Mutations of a helical minibinder against Fructilactobacillus dUTPase

An arginine on a helix of Fructilactobacillus dUTPase stood out in the binding site, meeting the starting 77-residue minibinder through packing, backbone hydrogen bonds and a salt bridge. All structures and outcomes described here were computed, and none was measured.

Target sequence: MNIETMCKKTVNLYRQYDAKRQFIWKDTEHLSSILVSLNIHLGQLAEVCGLDYTKIDGITDSSKELRLEKLVVVMQDFILLSTICNWTDKLSISEKETKRLTILPKDDKNQLNILYLSIENMLLKSFYEKDVIAFHHAWILFLKWGKTDLNFTENEIQVAFQKKIEKDLKLI

Starting binder sequence: SSAAEELRRRLEEIYDILMAALGDPNVTSEDWDEAEAIFYSILGVDDDDDDSAEEVEALFERVARLRARVQERRRRQ

Co-folded model of the target and the binder:
């Protein structure tokens, strides 16, 4: 999984989109807007993963493809957030951390709820306290979700990410 | 190896205890900070390092103290 390439493609995509809209962000409006988008998409990932306890119309497991699509959208938002904060180096993880993530236990339902809440807590901490370490931990927890709990390989994520970029470029 | 497999089992146990403790409504912000530190330390343990067993035992003691602290607050309610 080539994070540096993913970052370049995401930045290029949204530079083109902003230019087409003739839109110039104020720094504070840009950061908070990206974080809101990330939170919306993280909730959509949680929804397709079946975390919505209050859903009355029953629980049907979503397709692996839909879960991967939602994962990649969140990944793009993390990349955008990192770019605005100048934290893109915190999207890198060591080989040791990568190995550890894949052998951690697959979360049960209650553990997934806590994982989700932990990601949200770390993202808010990163925003209000300008805490780069909290941002990095949110990213690591998100990768644990995708790689271990959802069992996606780095190649599957890379391919889906490239597909998303290509689709988005056609839409703008 | 058998030593690396035992280390991995101990780390999985630490993770499970950590997540159970964090699920308790009596968790404070200080508890979240300690849990974050423990989780990050789990990621840094090297299965191939001879000193890792001592590091893992220290992590187990930390997560056990966290669990005990959270459980004690629960009993006071």
């Amino acid at each position: 999984m080539n994070i540096e390439t993913m970052c370049k493609k995401t930045v290029n995509l949204y530079r083109q989109y902003d230019a087409k809209r003739q839109f110039i962000w104020k720094d504070t409006e840009h950061l908070s807007s990206i974080l809101v988008s990330l939170n919306i998409h993280l909730g959509q990932l949680a929804e397709v993963c079946g975390l919505d306890y209050t859903k009355i119309d029953g629980i049907t497991d979503s397709s692996k493809e839909l879960r991967l699509e939602k994962l990649v959208v969140v990944m793009q938002d993390f990349i955008l957030l990192s770019t605005i904060c100048n934290w893109t180096d915190k999207l890198s993880i060591s080989e040791k951390e990568t190995k550890r993530l894949t052998i951690l236990p697959k979360d049960d339902k209650n553990q997934l709820n806590i994982l989700y809440l932990s990601i949200e807590n770390m993202l808010l901490k990163s925003f209000y306290e300008k805490d780069v370490i909290a941002f990095h931990h949110a990213w690591i927890l998100f990768l644990k979700w995708g790689k271990t709990d959802l069992n996606f390989t780095e190649n599957e994520i890379q391919v889906a990410f490239q597909k998303k970029i290509e689709k988005d470029l056609k839409l703008i | 190896s058998s030593a690396a497999e035992e280390l991995r089992r101990r780390l999985e146990e630490i993770y499970d205890i950590l997540m159970a403790a964090l699920g308790d409504p009596n968790v404070t912000s200080e508890d979240w900070d300690e849990a974050e530190a423990i989780f990050y330390s789990i990621l840094g343990v090297d299965d191939d390092d001879d000193d890792s067993a001592e590091e893992v035992e220290a992590l187990f003691e930390r997560v056990a103290r966290l669990r005990a602290r959270v459980q004690e607050r629960r009993r006071r309610q």

That arginine, target R100, lay against the end of binder helix 2 and the following loop. Helix 2 also crossed target M122, K125, H137, I140 and L141, while helix 1 ran along the target from I103 to L115. Each variant was made from the best design so far, called the template, and compared with it.

Under E12R and Y40E, the predicted affinity of the binder moved upward. On helix 1, R12 kept the contact with target P105 and added I103. On helix 2, E40 formed a hydrogen bond to target H137, where the tyrosine had only packed. A carboxylate is a natural partner for histidine, but the gain could not be assigned to either mutation alone. Both entered the template.

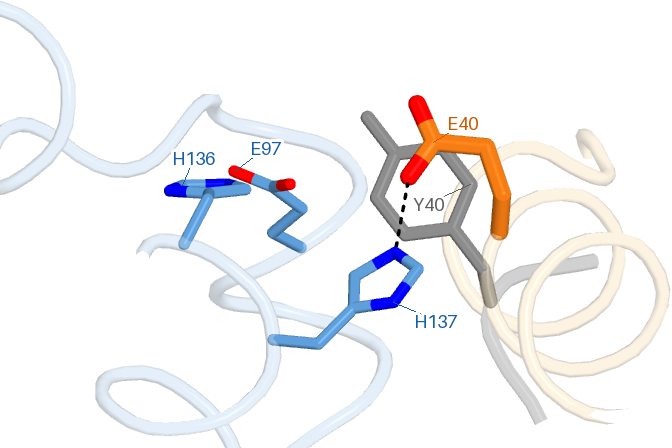
Binder Y40E is shown near target E97, H136 and H137, with the old side chain gray, the new one orange and target residues blue. Only one of the repeated predictions is pictured each time, with dashes for its possible hydrogen bonds; only those that persist from model to model count as bonds in the text.

With M19Y and D33E, modelled binding worsened sharply. M19 on helix 1 had rested on target I114 and L115. The tyrosine left L115, reached S118 and L141, and hydrogen-bonded to H137, while binder E40 lost its own bond to that histidine. On helix 2, E33 kept the salt bridge to target K125 but approached the acidic E129 and D131. Competition for H137 or charge repulsion may have contributed, and neither mutation was kept.

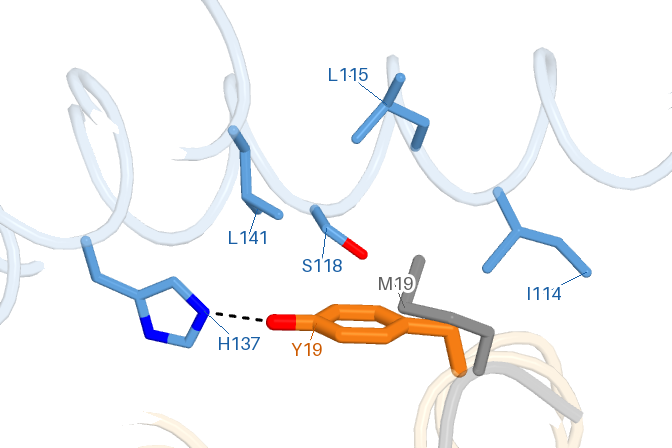
Binder M19Y is shown with target I114, L115, S118, H137 and L141.

As a result of E36T and D48E, computed affinity decreased. E36 on helix 2 had formed a salt bridge with target K125 and touched A134 and H137, whereas the shorter threonine reached only H137. Loop residue 48 paired with target K99 as either acid. Reduced coverage at position 36 was a plausible cause, and the template stayed unchanged.

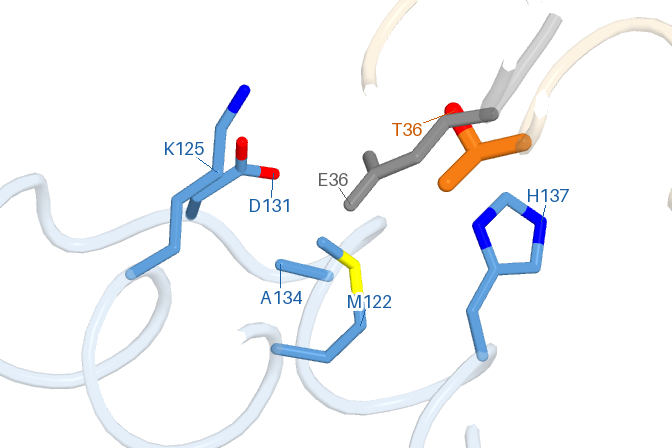
Binder E36T is shown with target K125, D131, A134 and H137.

Carrying W32R and D47E, the binder was predicted to bind much like the template. W32 on helix 2 had covered target S118, N121 and M122, while the arginine only grazed N121. In the loop, E47 preserved the salt bridge to target R100 and also packed against it. The two effects may have been small or may have cancelled, and the pair was dropped.

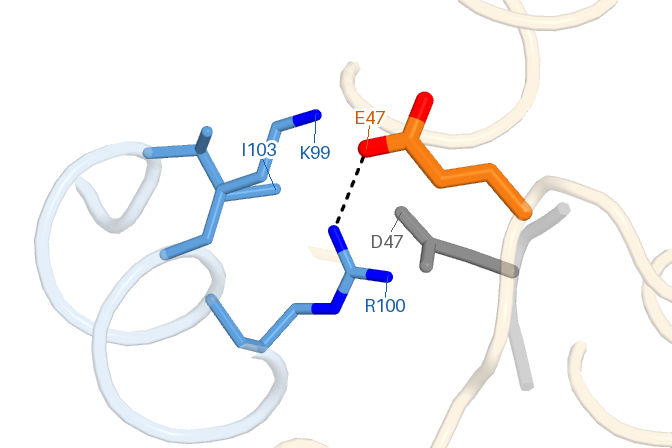
Binder D47E is shown with target K99, R100 and I103.

For L22Y and G44E, the predicted verdict was a large loss. L22 on helix 1 had lain just within reach of target I114 and S118, and the tyrosine instead packed and hydrogen-bonded with H137. At the end of helix 2, E44 made a backbone hydrogen bond to target K96 but brought its charge near E97. The added bulk or the repulsion may have outweighed the new bonds, and both mutations were discarded.

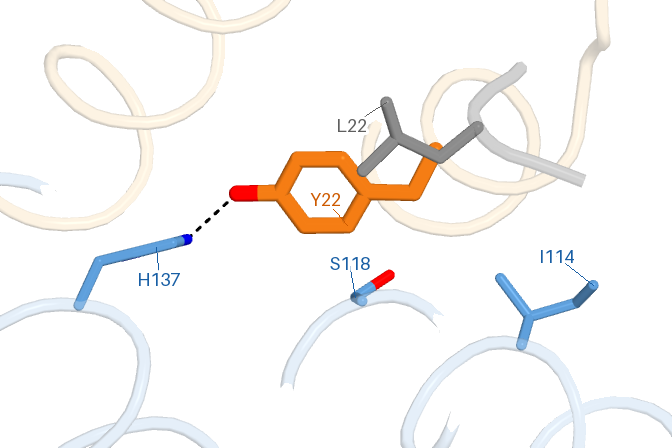
Binder L22Y is shown with target I114, S118 and H137.

Under I42E, expected affinity hardly moved. This helix 2 residue retained its packing and backbone hydrogen bond with target R100 and added a salt bridge, but binder D47 lost its own bridge to R100. One acid appeared simply to replace another, and the template kept I42.

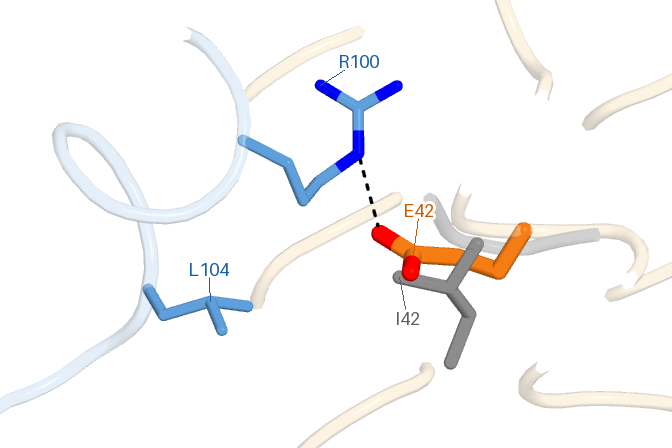
Binder I42E is shown with target R100 and L104.

With E36Y and G44P, predicted binding held about level. Y36 gave up the salt bridge to target K125, escaped the like charge of D131, and packed against M122, H137 and L141. P44 touched target K99 and I103, where glycine had skimmed K96 and R100. The binder also shifted, and its R8 and R12 lost contact with target I103. The rearrangement brought no net benefit and was not adopted.

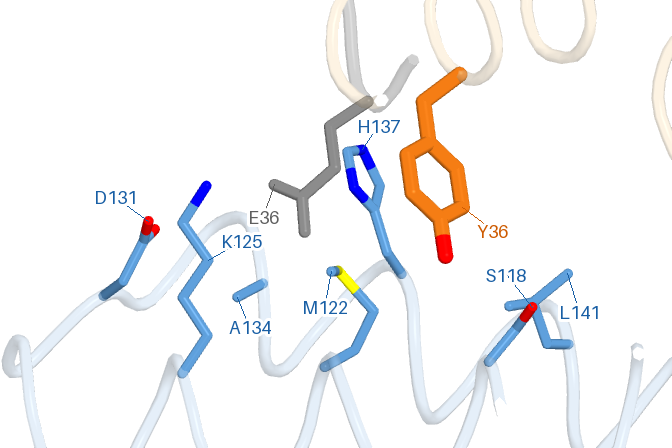
Binder E36Y is shown with target M122, K125, D131, H137 and L141.

As a result of L43Y and V45E, modelled affinity decreased steeply. L43 on helix 2 had sat against target R100 and I140. The larger tyrosine left R100 and contacted L101, L104, I140 and L141, while binder F39 lost its contact with I140. In the loop, E45 lost the backbone hydrogen bond that valine had made to target R100 and lay near E97. Crowding and repulsion were both possible causes, and neither mutation was retained.

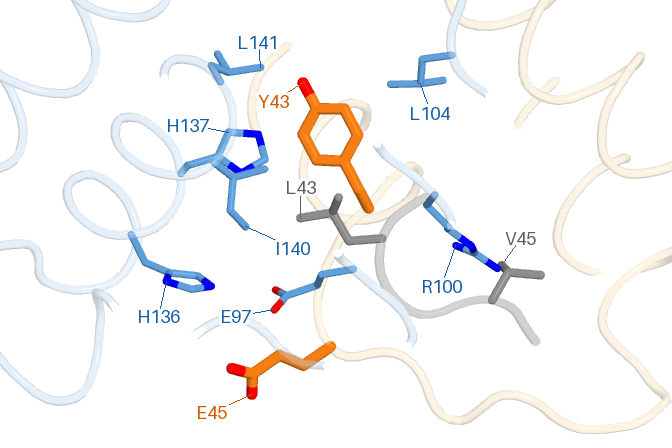
Binder L43Y and V45E are shown with target E97, R100, L104, I140 and L141.

Carrying R8A and E36Q, the binder was expected to bind about as well as the template. A8 on helix 1 still touched target I103. Q36 kept contact with target H137 but lost A134, the attraction to K125 and the repulsion from D131. This suggested that the charge at position 36 offered little overall, and the template was left as it was.

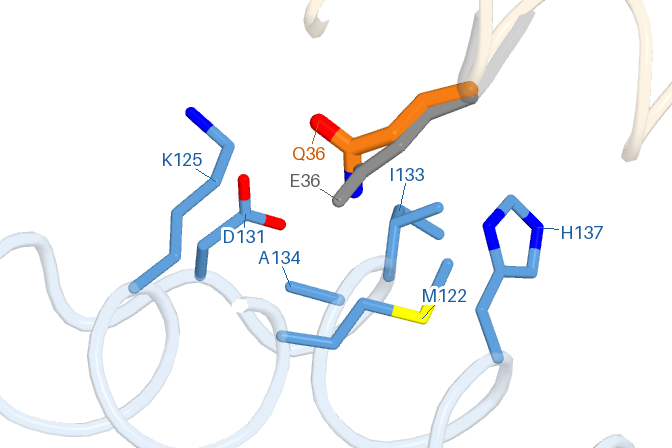
Binder E36Q is shown with target K125, D131, A134 and H137.

For R8H and E36L, the computed verdict was a gain. H8 stayed on target I103 and added a hydrogen bond to R100. L36 traded the mixed charges of target K125 and D131 for packing against M122, H137 and L141, a largely nonpolar patch that should suit leucine. Tyrosine had reached the same patch without a gain, though paired with a different mutation, so these contacts alone did not establish the cause. Both mutations joined the template.

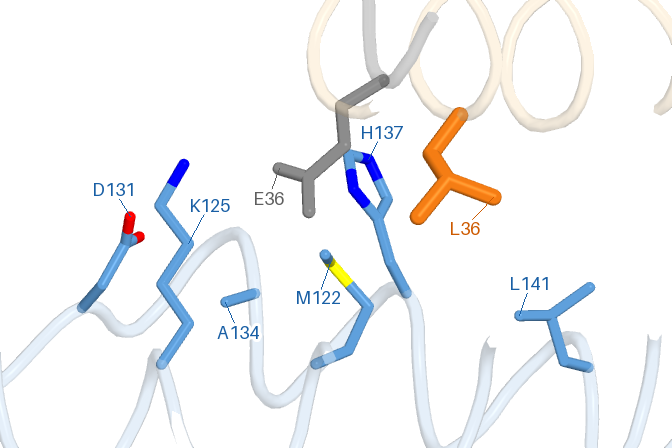
Binder E36L is shown with target M122, K125, D131, H137 and L141.

Under W32R alone, predicted affinity moved upward. The tryptophan had packed against target L117, S118, N121 and M122, whereas the arginine merely brushed N121, and binder E40 gained a contact with target H136. These contacts did not readily explain the improvement. The same mutation had been neutral alongside D47E on an earlier template, so its value may have depended on context. R32 was carried forward.

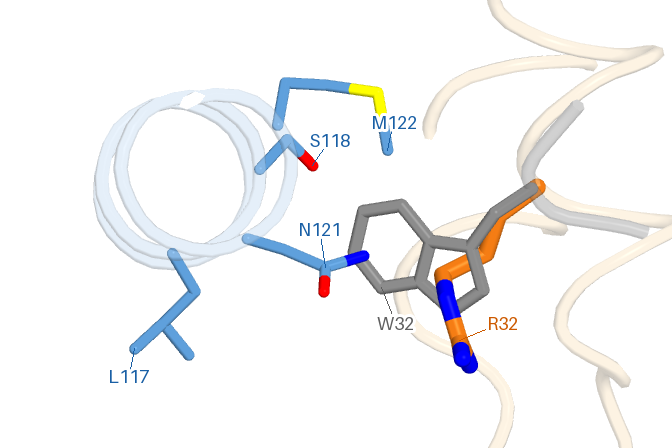
Binder W32R is shown with target L117, S118, N121 and M122.

With E40N, modelled binding worsened. The asparagine kept the hydrogen bond to target H137 but lost the glutamate's packing against H136, H137 and I140. The bond alone therefore seemed insufficient, with the length and perhaps the charge of glutamate also contributing. E40 remained in the template.

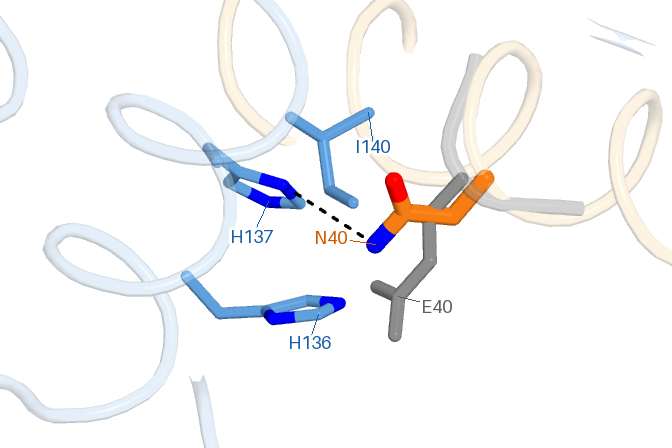
Binder E40N is shown with target H136, H137 and I140.

After L22I, computed affinity held roughly steady. The isoleucine packed against target I114, which the leucine had touched only lightly. Closer contact at this peripheral position apparently added little, and L22 was retained.

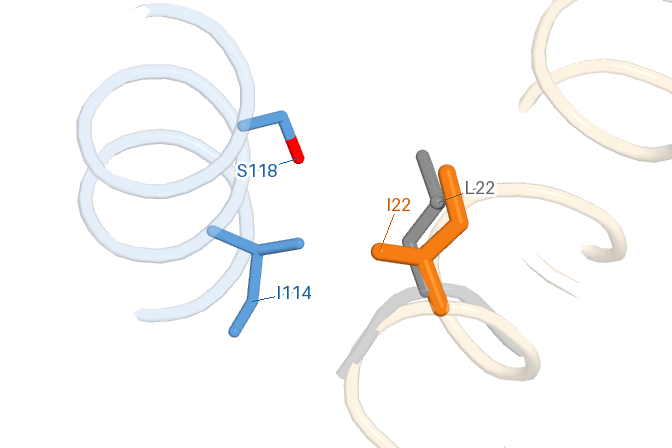
Binder L22I is shown with target I114 and S118.

Carrying G23A and E40L, the binder was predicted to bind worse than the template. A23 on helix 1 made fuller contact with target I114 than glycine had. L40 preserved the packing against target H136, H137 and I140 but could not hydrogen-bond to H137, and binder L43 lost contact with I140. Together with E40N, this suggested that position 40 needed both reach and a polar tip, although G23A could have contributed. Neither mutation was kept.

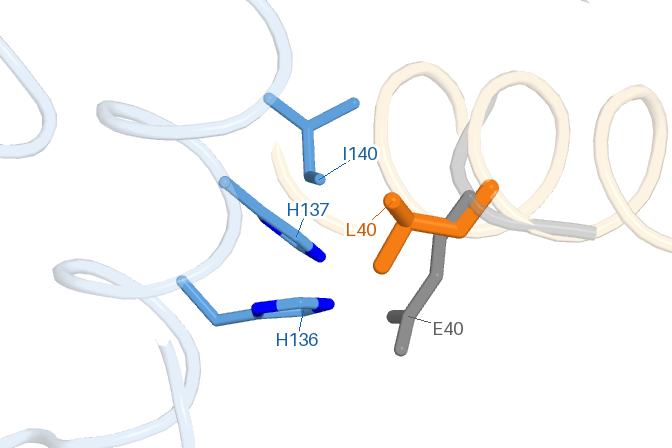
Binder E40L is shown with target H136, H137 and I140.

For Y15E and D33W, the predicted verdict was a large loss. Y15 on helix 1 had packed against target L104, P105, D107 and K144 and hydrogen-bonded to the latter two, while D33 had paired with target K125. The variant could not be placed reliably on the target, so its new contacts were unknown. Loss of the aromatic ring, the salt bridge or both was the likely cause, and the template stood.

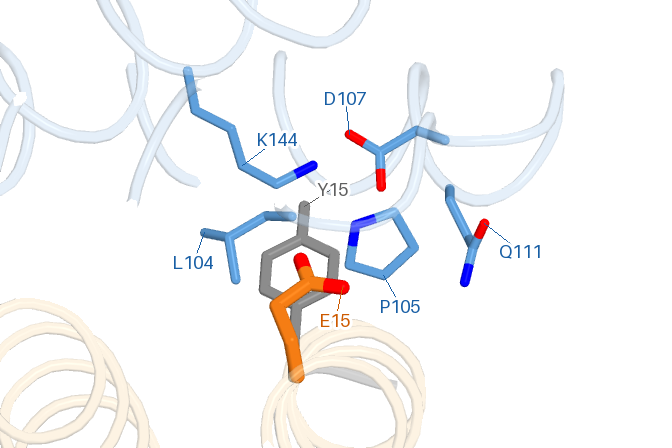
Binder Y15E is shown with target L104, P105, D107, Q111 and K144.

The best design overall carried R8H, E12R, W32R, E36L and Y40E. It was predicted to bind far better than the starting binder, and its interface was modelled with confidence.

Final binder sequence: SSAAEELHRRLREIYDILMAALGDPNVTSEDRDEALAIFESILGVDDDDDDSAEEVEALFERVARLRARVQERRRRQ

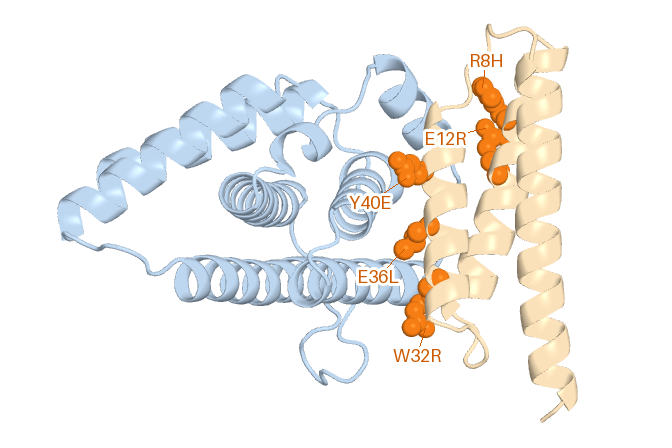
The final complex is shown with the target pale blue, the binder pale orange and the side chains that differ from the start as orange spheres.

Overall, the predictions favored a nonpolar core edged with specific polar contacts. On helix 2, binder L36, F39 and L43 covered target L101, L104, M122, I140 and L141, and glutamate at position 40 supplied both packing and a hydrogen bond to target H137. Binder D33 paired with target K125, and arginine was preferred to tryptophan at position 32 in the later template. On helix 1, the favored design kept tyrosine at 15 against the target loop and K144, methionine at 19 against target I114 and L115, and arginine at 12 beside target I103 and P105. Target R100 was held by binder H8, the V45 backbone and D47, and a further acid at position 42 added nothing.

The predictions disfavored shortening binder residue 40 to asparagine. With less certainty, because the mutations came in pairs, they also disfavored leucine at 40, threonine at 36, tyrosine at 19, 22 or 43, replacement of Y15, and new acidic groups close to target E97, E129 or D131.